Biochemist: The target is shikimate kinase from Bacillaceae, and the site mixes exposed hydrophobic side chains with acidic and basic ones. How does a 66-residue minibinder cover the greasy parts without stranding a charge?

The target sequence: MRSIYLTGFMGAGKTTAGMALGKVMSMRVFDTDQEIERQEQRTITDIFAEQGEHAFRQMESLMLRSLPIDNCIITTGGGMILKEENRKWMVDHGYWVYLHCEPDEIARRVESDDSRPLLSGERKQNLKNLFLERLPLYLEAPIVVDTTGKSIEEIVNNIRTRINEAQMEHTV

The starting binder: MSEEARRRERNMTAAEILRREVDENQGEPPSEEKYERAMAIVRKVAADPSVSPRASGEEILRIMEE

The two are predicted to dock like this:
Amino acid sequence: MRSIYLTGFMGAGKTTAGMALGKVMSMRVFDTDQEIERQEQRTITDIFAEQGEHAFRQMESLMLRSLPIDNCIITTGGGMILKEENRKWMVDHGYWVYLHCEPDEIARRVESDDSRPLLSGERKQNLKNLFLERLPLYLEAPIVVDTTGKSIEEIVNNIRTRINEAQMEHTV
Amino acid sequence: MSEEARRRERNMTAAEILRREVDENQGEPPSEEKYERAMAIVRKVAADPSVSPRASGEEILRIMEE
Repeated sequence: MRSIYLTGFMGAGKTTAGMALGKVMSMRVFDTDQEIERQEQRTITDIFAEQGEHAFRQMESLMLRSLPIDNCIITTGGGMILKEENRKWMVDHGYWVYLHCEPDEIARRVESDDSRPLLSGERKQNLKNLFLERLPLYLEAPIVVDTTGKSIEEIVNNIRTRINEAQMEHTV
Repeated sequence: MSEEARRRERNMTAAEILRREVDENQGEPPSEEKYERAMAIVRKVAADPSVSPRASGEEILRIMEE
């Protein structure tokens, strides 16, 4: 089957959903940011500092195209959707899924996690602003799955249902 | 809004309508009303598997007017 591309805003649970989906479907899972770090033997932070954002976005685009187009689940970094060529690739070569989680839910999850500071007015507003700026790009995805307030099992089942529906449309 | 503009928007996708709203915002923080309308649009698109992200502009405009 064609590969599955999972995109979503920070804190939407892309990695957790991808790993759970991979287990259920017996498919390999690749995260583009992790694969870049493994290939470059540097962190994303160091790549930005040493070579800048433009160089990293090139690495992102190349990594997306180097990963298998069949039988894989590919989780992406938040900037993958910024380039039109990457969005076109995901439409053309697999099932592109946007995992939607509303910013208020993301903020609430952060507040319940003892490892993170409480999101306050300006930080929360900045999250909402960035979310709205990127939302039109995420909505170019043919498949949209709402993760807000849902368990990982519900999310995985919803993804599988939408992919099955998309497969039926292609065979007719 | 003119009839021509409404006809044009009826043929737009959810992504196109939201992109236009982001561009019209010119980098300003969105109002709470605009934020909530955007969330309503995504909820509608996500809830109906027969409505792709390419939902008709008519349905999206109805949500925005509420």

Structural biologist: All the structures and binding outcomes here come from computation, not measurement. At the start, binder A15, L18, R19 and V22 in helix 1 cover the target's E133 to L139 stretch. In helix 2, Y35, M39 and V42 meet target L132, F131 and L135, while E32 and R43 form salt bridges with target K128 and E102.

Biochemist: Is A15S a good or bad idea for binding?

Structural biologist: Neither; predicted binding holds steady. Serine keeps alanine's contact with target L139 and hydrogen-bonds to the P136 backbone, but binder A46 loses its backbone hydrogen bond to target R162. The changes may cancel, and the start remains the parent.

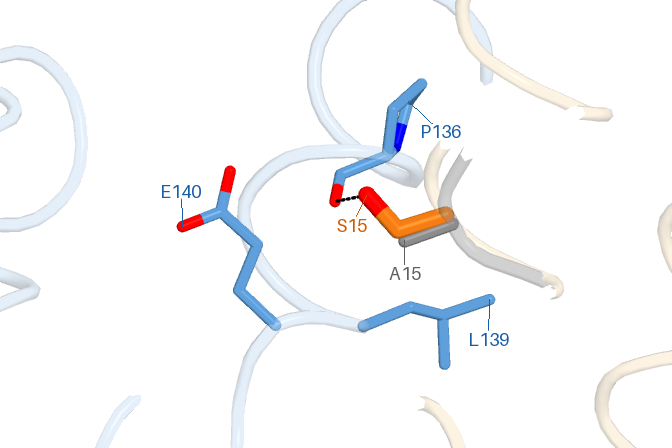
A15S near target P136, L139 and E140, with the old side chain gray, the new one orange and target residues blue. Dashes in these pictures mark polar contacts in a single prediction; a bond that most other predictions lack is treated as absent in the text.

Biochemist: Would N11G leave binding unaffected?

Structural biologist: Yes, essentially, in the prediction. Neither residue has a lasting target contact at this helix 1 position, so the parent stays.

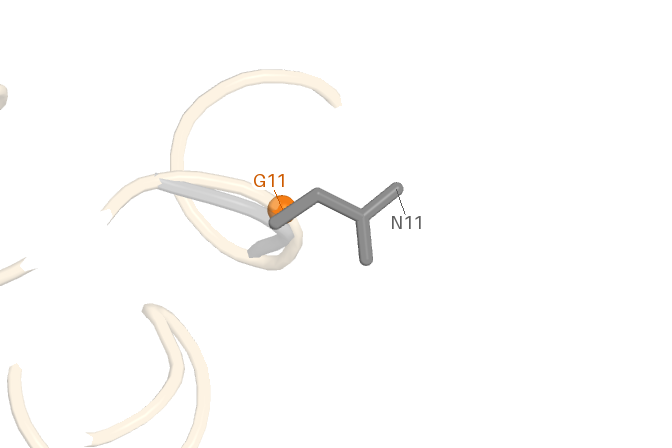
N11G, with no target residue near enough to draw.

Biochemist: Does A47G retain less affinity than the parent?

Structural biologist: No, its computed affinity is about the same. This helix 2 alanine only grazes target R162. With glycine, both that contact and binder P49's contact with R162 disappear, suggesting that this edge contributes little.

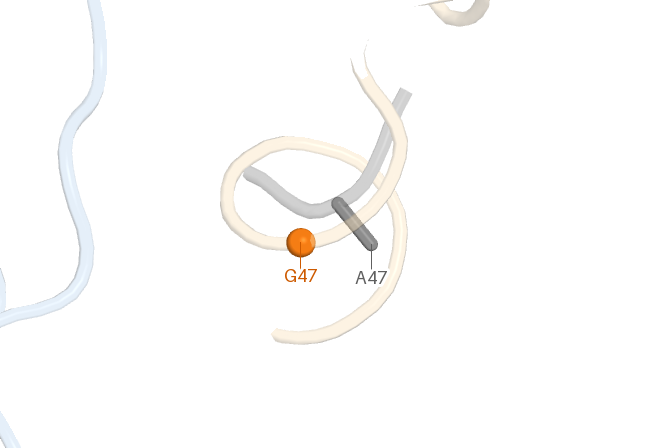
A47G, with no target residue within drawing range.

Biochemist: Would I regret ordering E28P?

Structural biologist: No, predicted binding improves greatly, and this becomes the parent. Glutamate, in the loop after helix 1, has no stable target contact, and proline merely brushes target N129, but the pose shifts. Binder A15 and L18 give up their contacts around target L135, P136 and L139, while A14 reaches target M10, I17 reaches I44 and L18 reaches F9. Proline restricts the backbone, so I infer that it favors a loop shape that seats helix 1 against these other hydrophobic residues.

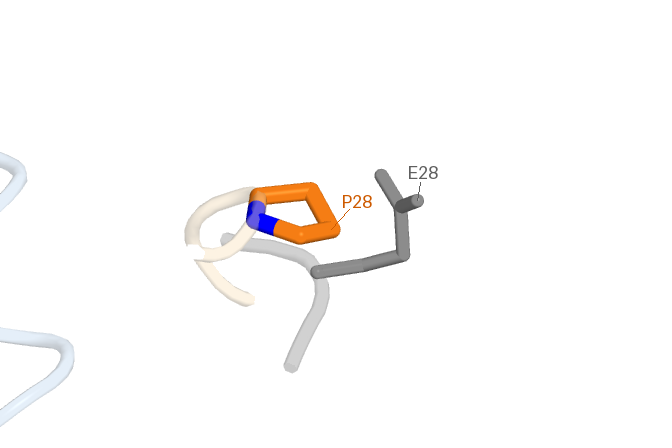
E28P, with no target residue close enough to show.

Biochemist: Is binding impaired by P53A/R54K?

Structural biologist: No, the model has it preserved. In helix 3, alanine keeps proline's contact with target L139 but loses P142 and V144. Lysine loses arginine's salt bridge to target E140 but keeps the backbone hydrogen bond with L139. The lost contacts seem dispensable, but with no gain the E28P parent stays.

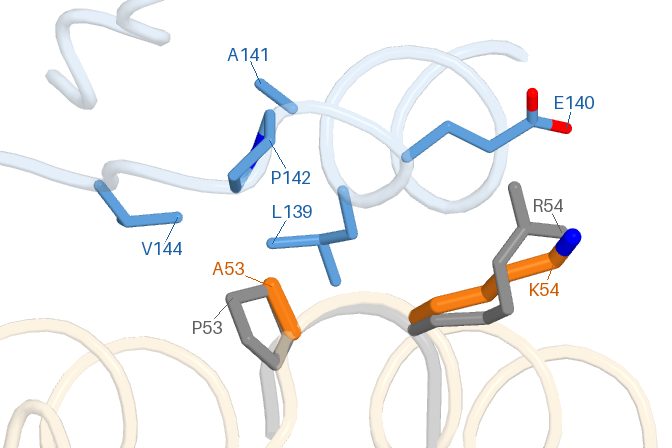
P53A/R54K beside target L139, E140, P142 and V144.

Biochemist: Should I prioritize E16Q/V42M?

Structural biologist: There's no particular reason to; expected binding is unchanged. Position 16 makes no persistent contact either way. In helix 2, the longer methionine adds target Y98 and L139 to valine's H100 and L135. Elsewhere, binder A38 and M64 gain contacts and P53 loses target P142. The extra bulk fits without evident benefit.

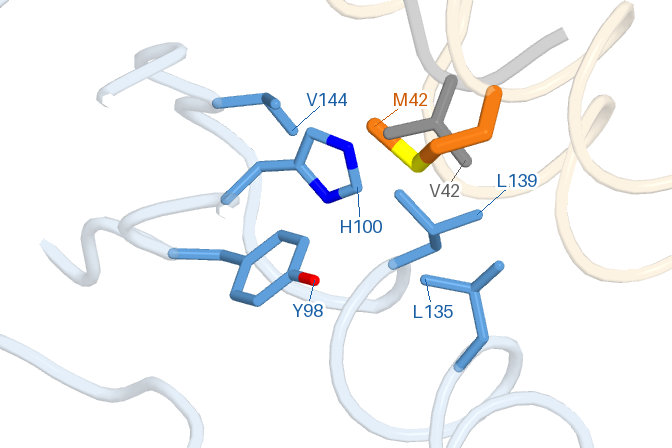
V42M among target Y98, H100, L135 and L139.

Biochemist: R20I/M39Q: good idea or bad?

Structural biologist: Neither, as modelled binding stays level. Arginine skims target T45 and F48, whereas isoleucine rests against the F48 ring, and binder D23 gains target R123. Glutamine lies against target E102 and F131 just as methionine does, so that partly polar spot may accept either.

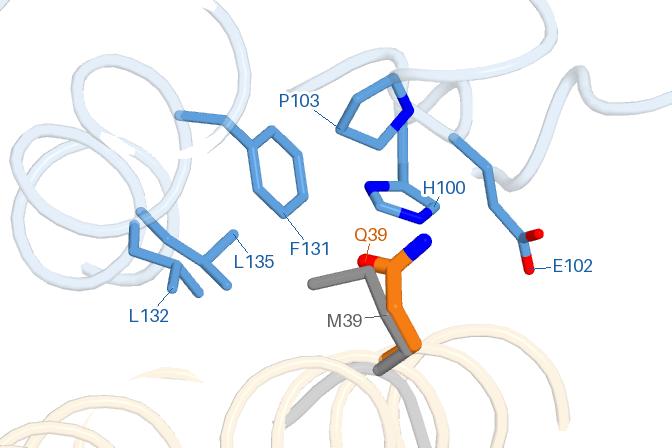
M39Q near target E102 and F131.

Biochemist: Is it true that R10K/E21A makes no difference to binding?

Structural biologist: Essentially yes, by prediction. Lysine loses arginine's contact with target Q34. Alanine gives up E21's salt bridges to target R57 and R134, and only lightly meets L130 and R134. However, E21 also sits near the negative target E53, so relief from repulsion may offset the lost attraction.

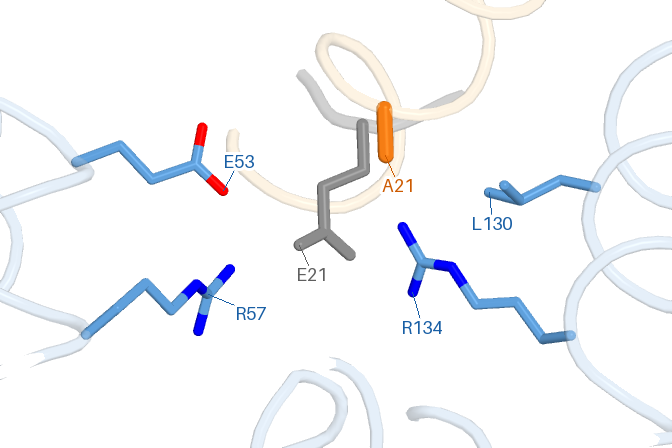
E21A facing target E53, R57, L130 and R134.

Biochemist: Does R19E hold less affinity than the parent?

Structural biologist: No, predicted affinity is about equal. In this pose, binder R19 touches target L118 and lies near R116, a like charge. Glutamate forms a salt bridge with R116 but loses L118, and binder A15 replaces A14 against target M10. Correcting the charge alone apparently achieves little.

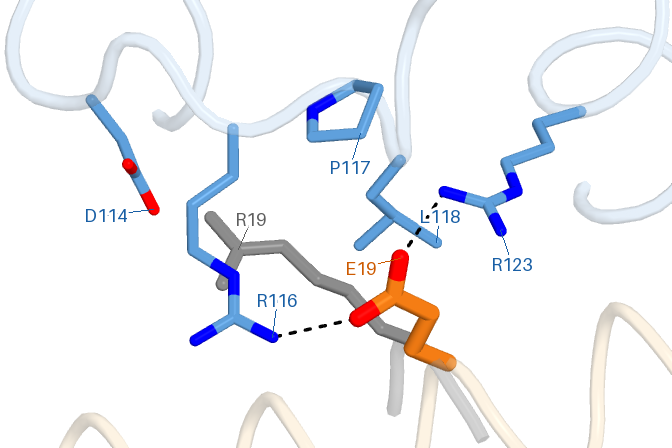
R19E near target R116 and L118.

Biochemist: Is R10N something I'd regret?

Structural biologist: Not really; computed binding is unchanged. Asparagine meets target Q34 as arginine does, so this helix 1 contact seems not to need a charge.

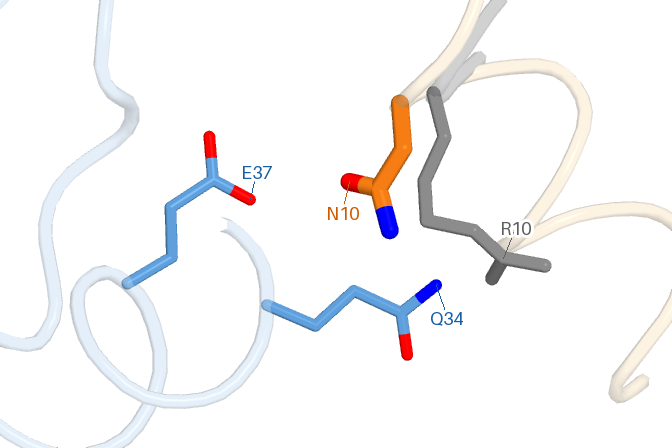
R10N beside target Q34 and E37.

Biochemist: Does E21Y impair binding?

Structural biologist: No, it's predicted to be preserved. Tyrosine exchanges glutamate's salt bridges and repulsion for contacts with target F9, M10 and L130. Its neighbors rearrange: binder A15 and L18 reach target V110, L18 leaves F9, and I17 moves from I44 to M10. It looks like an even trade, so the parent keeps E21.

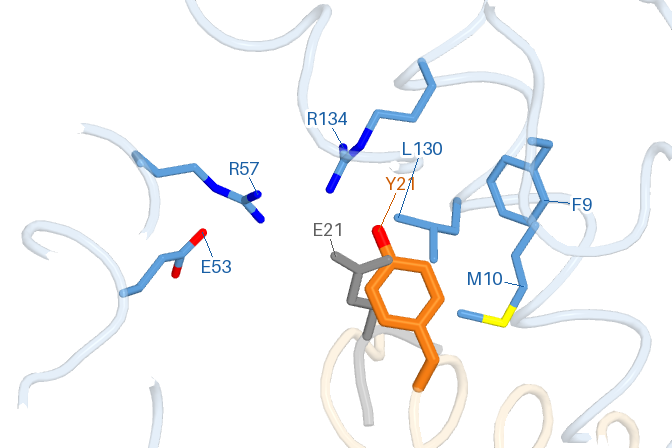
E21Y among target F9, M10, R57, L130 and R134.

Biochemist: Does E32Y deserve priority?

Structural biologist: Not particularly; modelled binding stays where it is. In the parent, this helix 2 glutamate is only just in reach of target K128, and tyrosine finds no regular partner, so little is lost or gained.

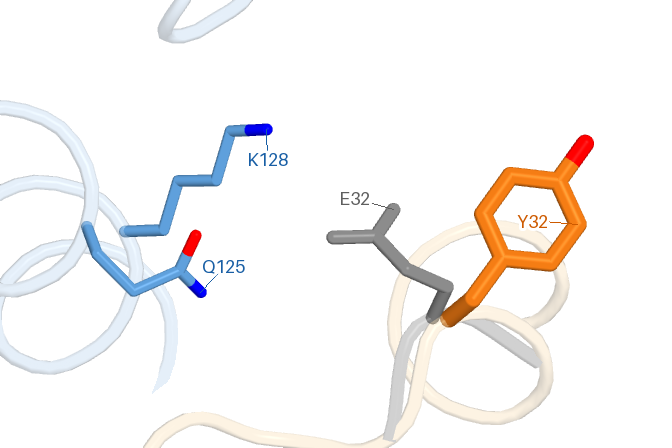
E32Y near target Q125 and K128.

Biochemist: And R19L/L61V, good or bad for binding?

Structural biologist: Good; predicted affinity rises, and this is the new parent, with E28P retained. Leucine removes the like charge near target R116, keeps L118 and adds L119 and R123, while binder R20 settles against target F48. In helix 3, valine touches target P136 as leucine does. Since R19E also removes the repulsion without helping, hydrophobic contact at 19 is a plausible explanation, but neither substitution is tested alone.

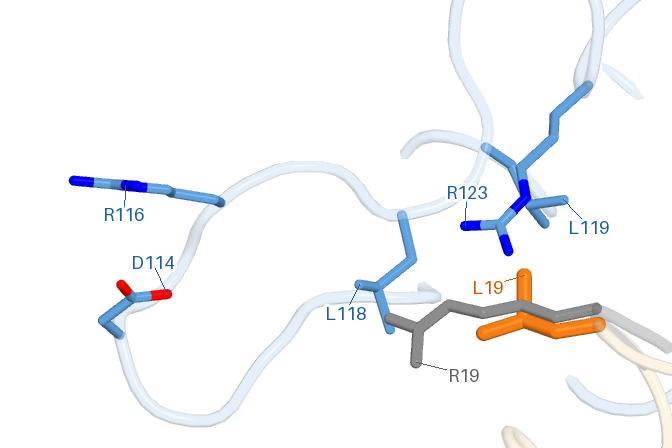
R19L beside target R116, L118, L119 and R123.

Biochemist: Would R10K/A14K leave binding as it is?

Structural biologist: Yes, the prediction hardly moves. K10 keeps the contact with target Q34. Where A14 grazes target M10, lysine lies along it and forms a salt bridge with D31. The cost of taking water from those charges may cancel their attraction.

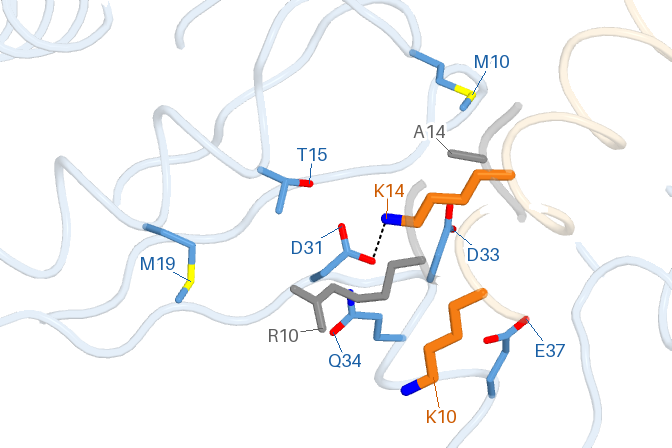
R10K/A14K near target M10, D31 and Q34.

Biochemist: Does R10K/P30V give up affinity?

Structural biologist: No, it's expected to retain about the same. Here K10 bridges to target D31 and keeps Q34. In the loop, valine keeps proline's contact with target L132, loses K128 and makes a backbone hydrogen bond to N129. These changes bring no net advantage, so the parent stands.

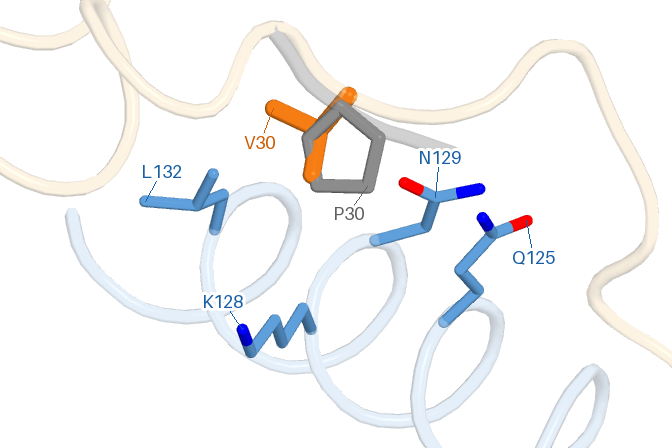
P30V near target K128, N129 and L132.

Biochemist: Would I be sorry to order E9Y/E36R?

Structural biologist: Not really; predicted binding is unchanged. E9 in helix 1 and E36 in helix 2 have no sustained target contacts. Tyrosine only brushes target T43 and arginine finds no partner, so both positions appear peripheral.

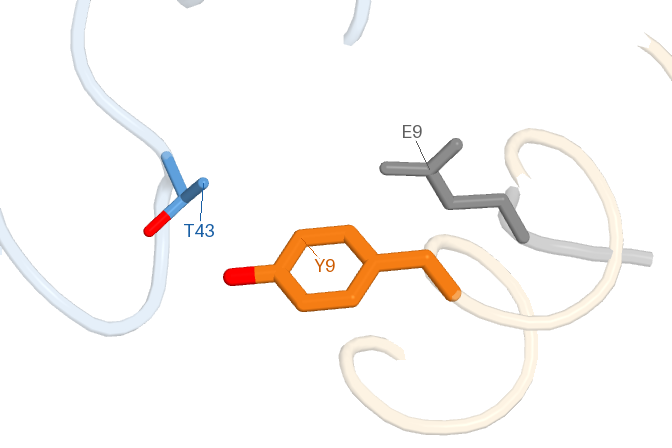
E9Y beside target T43.

Biochemist: Which design is best overall?

Structural biologist: The one carrying R19L/E28P/L61V, which is predicted to bind far better than the start and has a confidently modelled interface.

Its sequence: MSEEARRRERNMTAAEILLREVDENQGPPPSEEKYERAMAIVRKVAADPSVSPRASGEEIVRIMEE

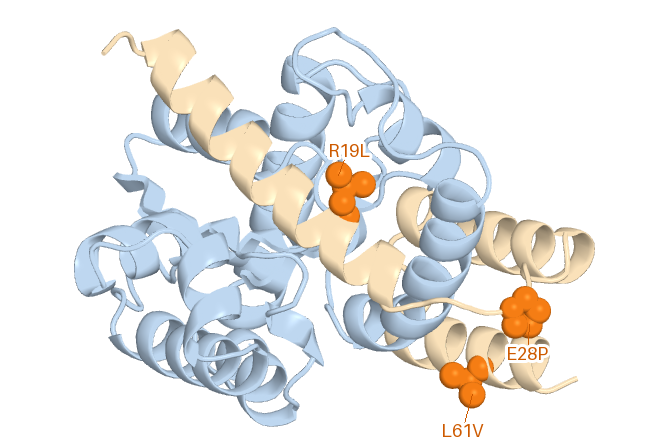
The final complex, with the target pale blue, the binder pale orange and side chains that differ from the start as orange spheres.

Biochemist: So what does this target want from a binder?

Structural biologist: The predictions favor proline at binder position 28, with helix 1 presenting aliphatic side chains: I17 to target I44, L18 to F9 and M10, and L19 and V22 to the L118 to L127 stretch. Leucine at 19 is supported only together with V61.

On the other part of the site, the binder's aromatic Y35 covers target P103, K128 and L132, M39 meets F131, and V42 meets H100, L135 and L139. Helix 3 adds hydrophobic I60, V61 and M64 against target L135, P136 and L132. Methionine at 42 and glutamine at 39 look tolerable, each in a paired substitution. Binder D23 and R43 pair with target R123 and E102, though their importance is untested.

No trial is predicted to be clearly worse, so the things to avoid are mostly unproductive ones: relying on a new salt bridge from 10, 14 or 19, adding bulk at 21 or 42 just for more contact, or changing peripheral positions such as 9, 32 and 36. The predictions favor a loop that positions helix 1 well and, more tentatively, a nonpolar side chain facing target L118 and L119.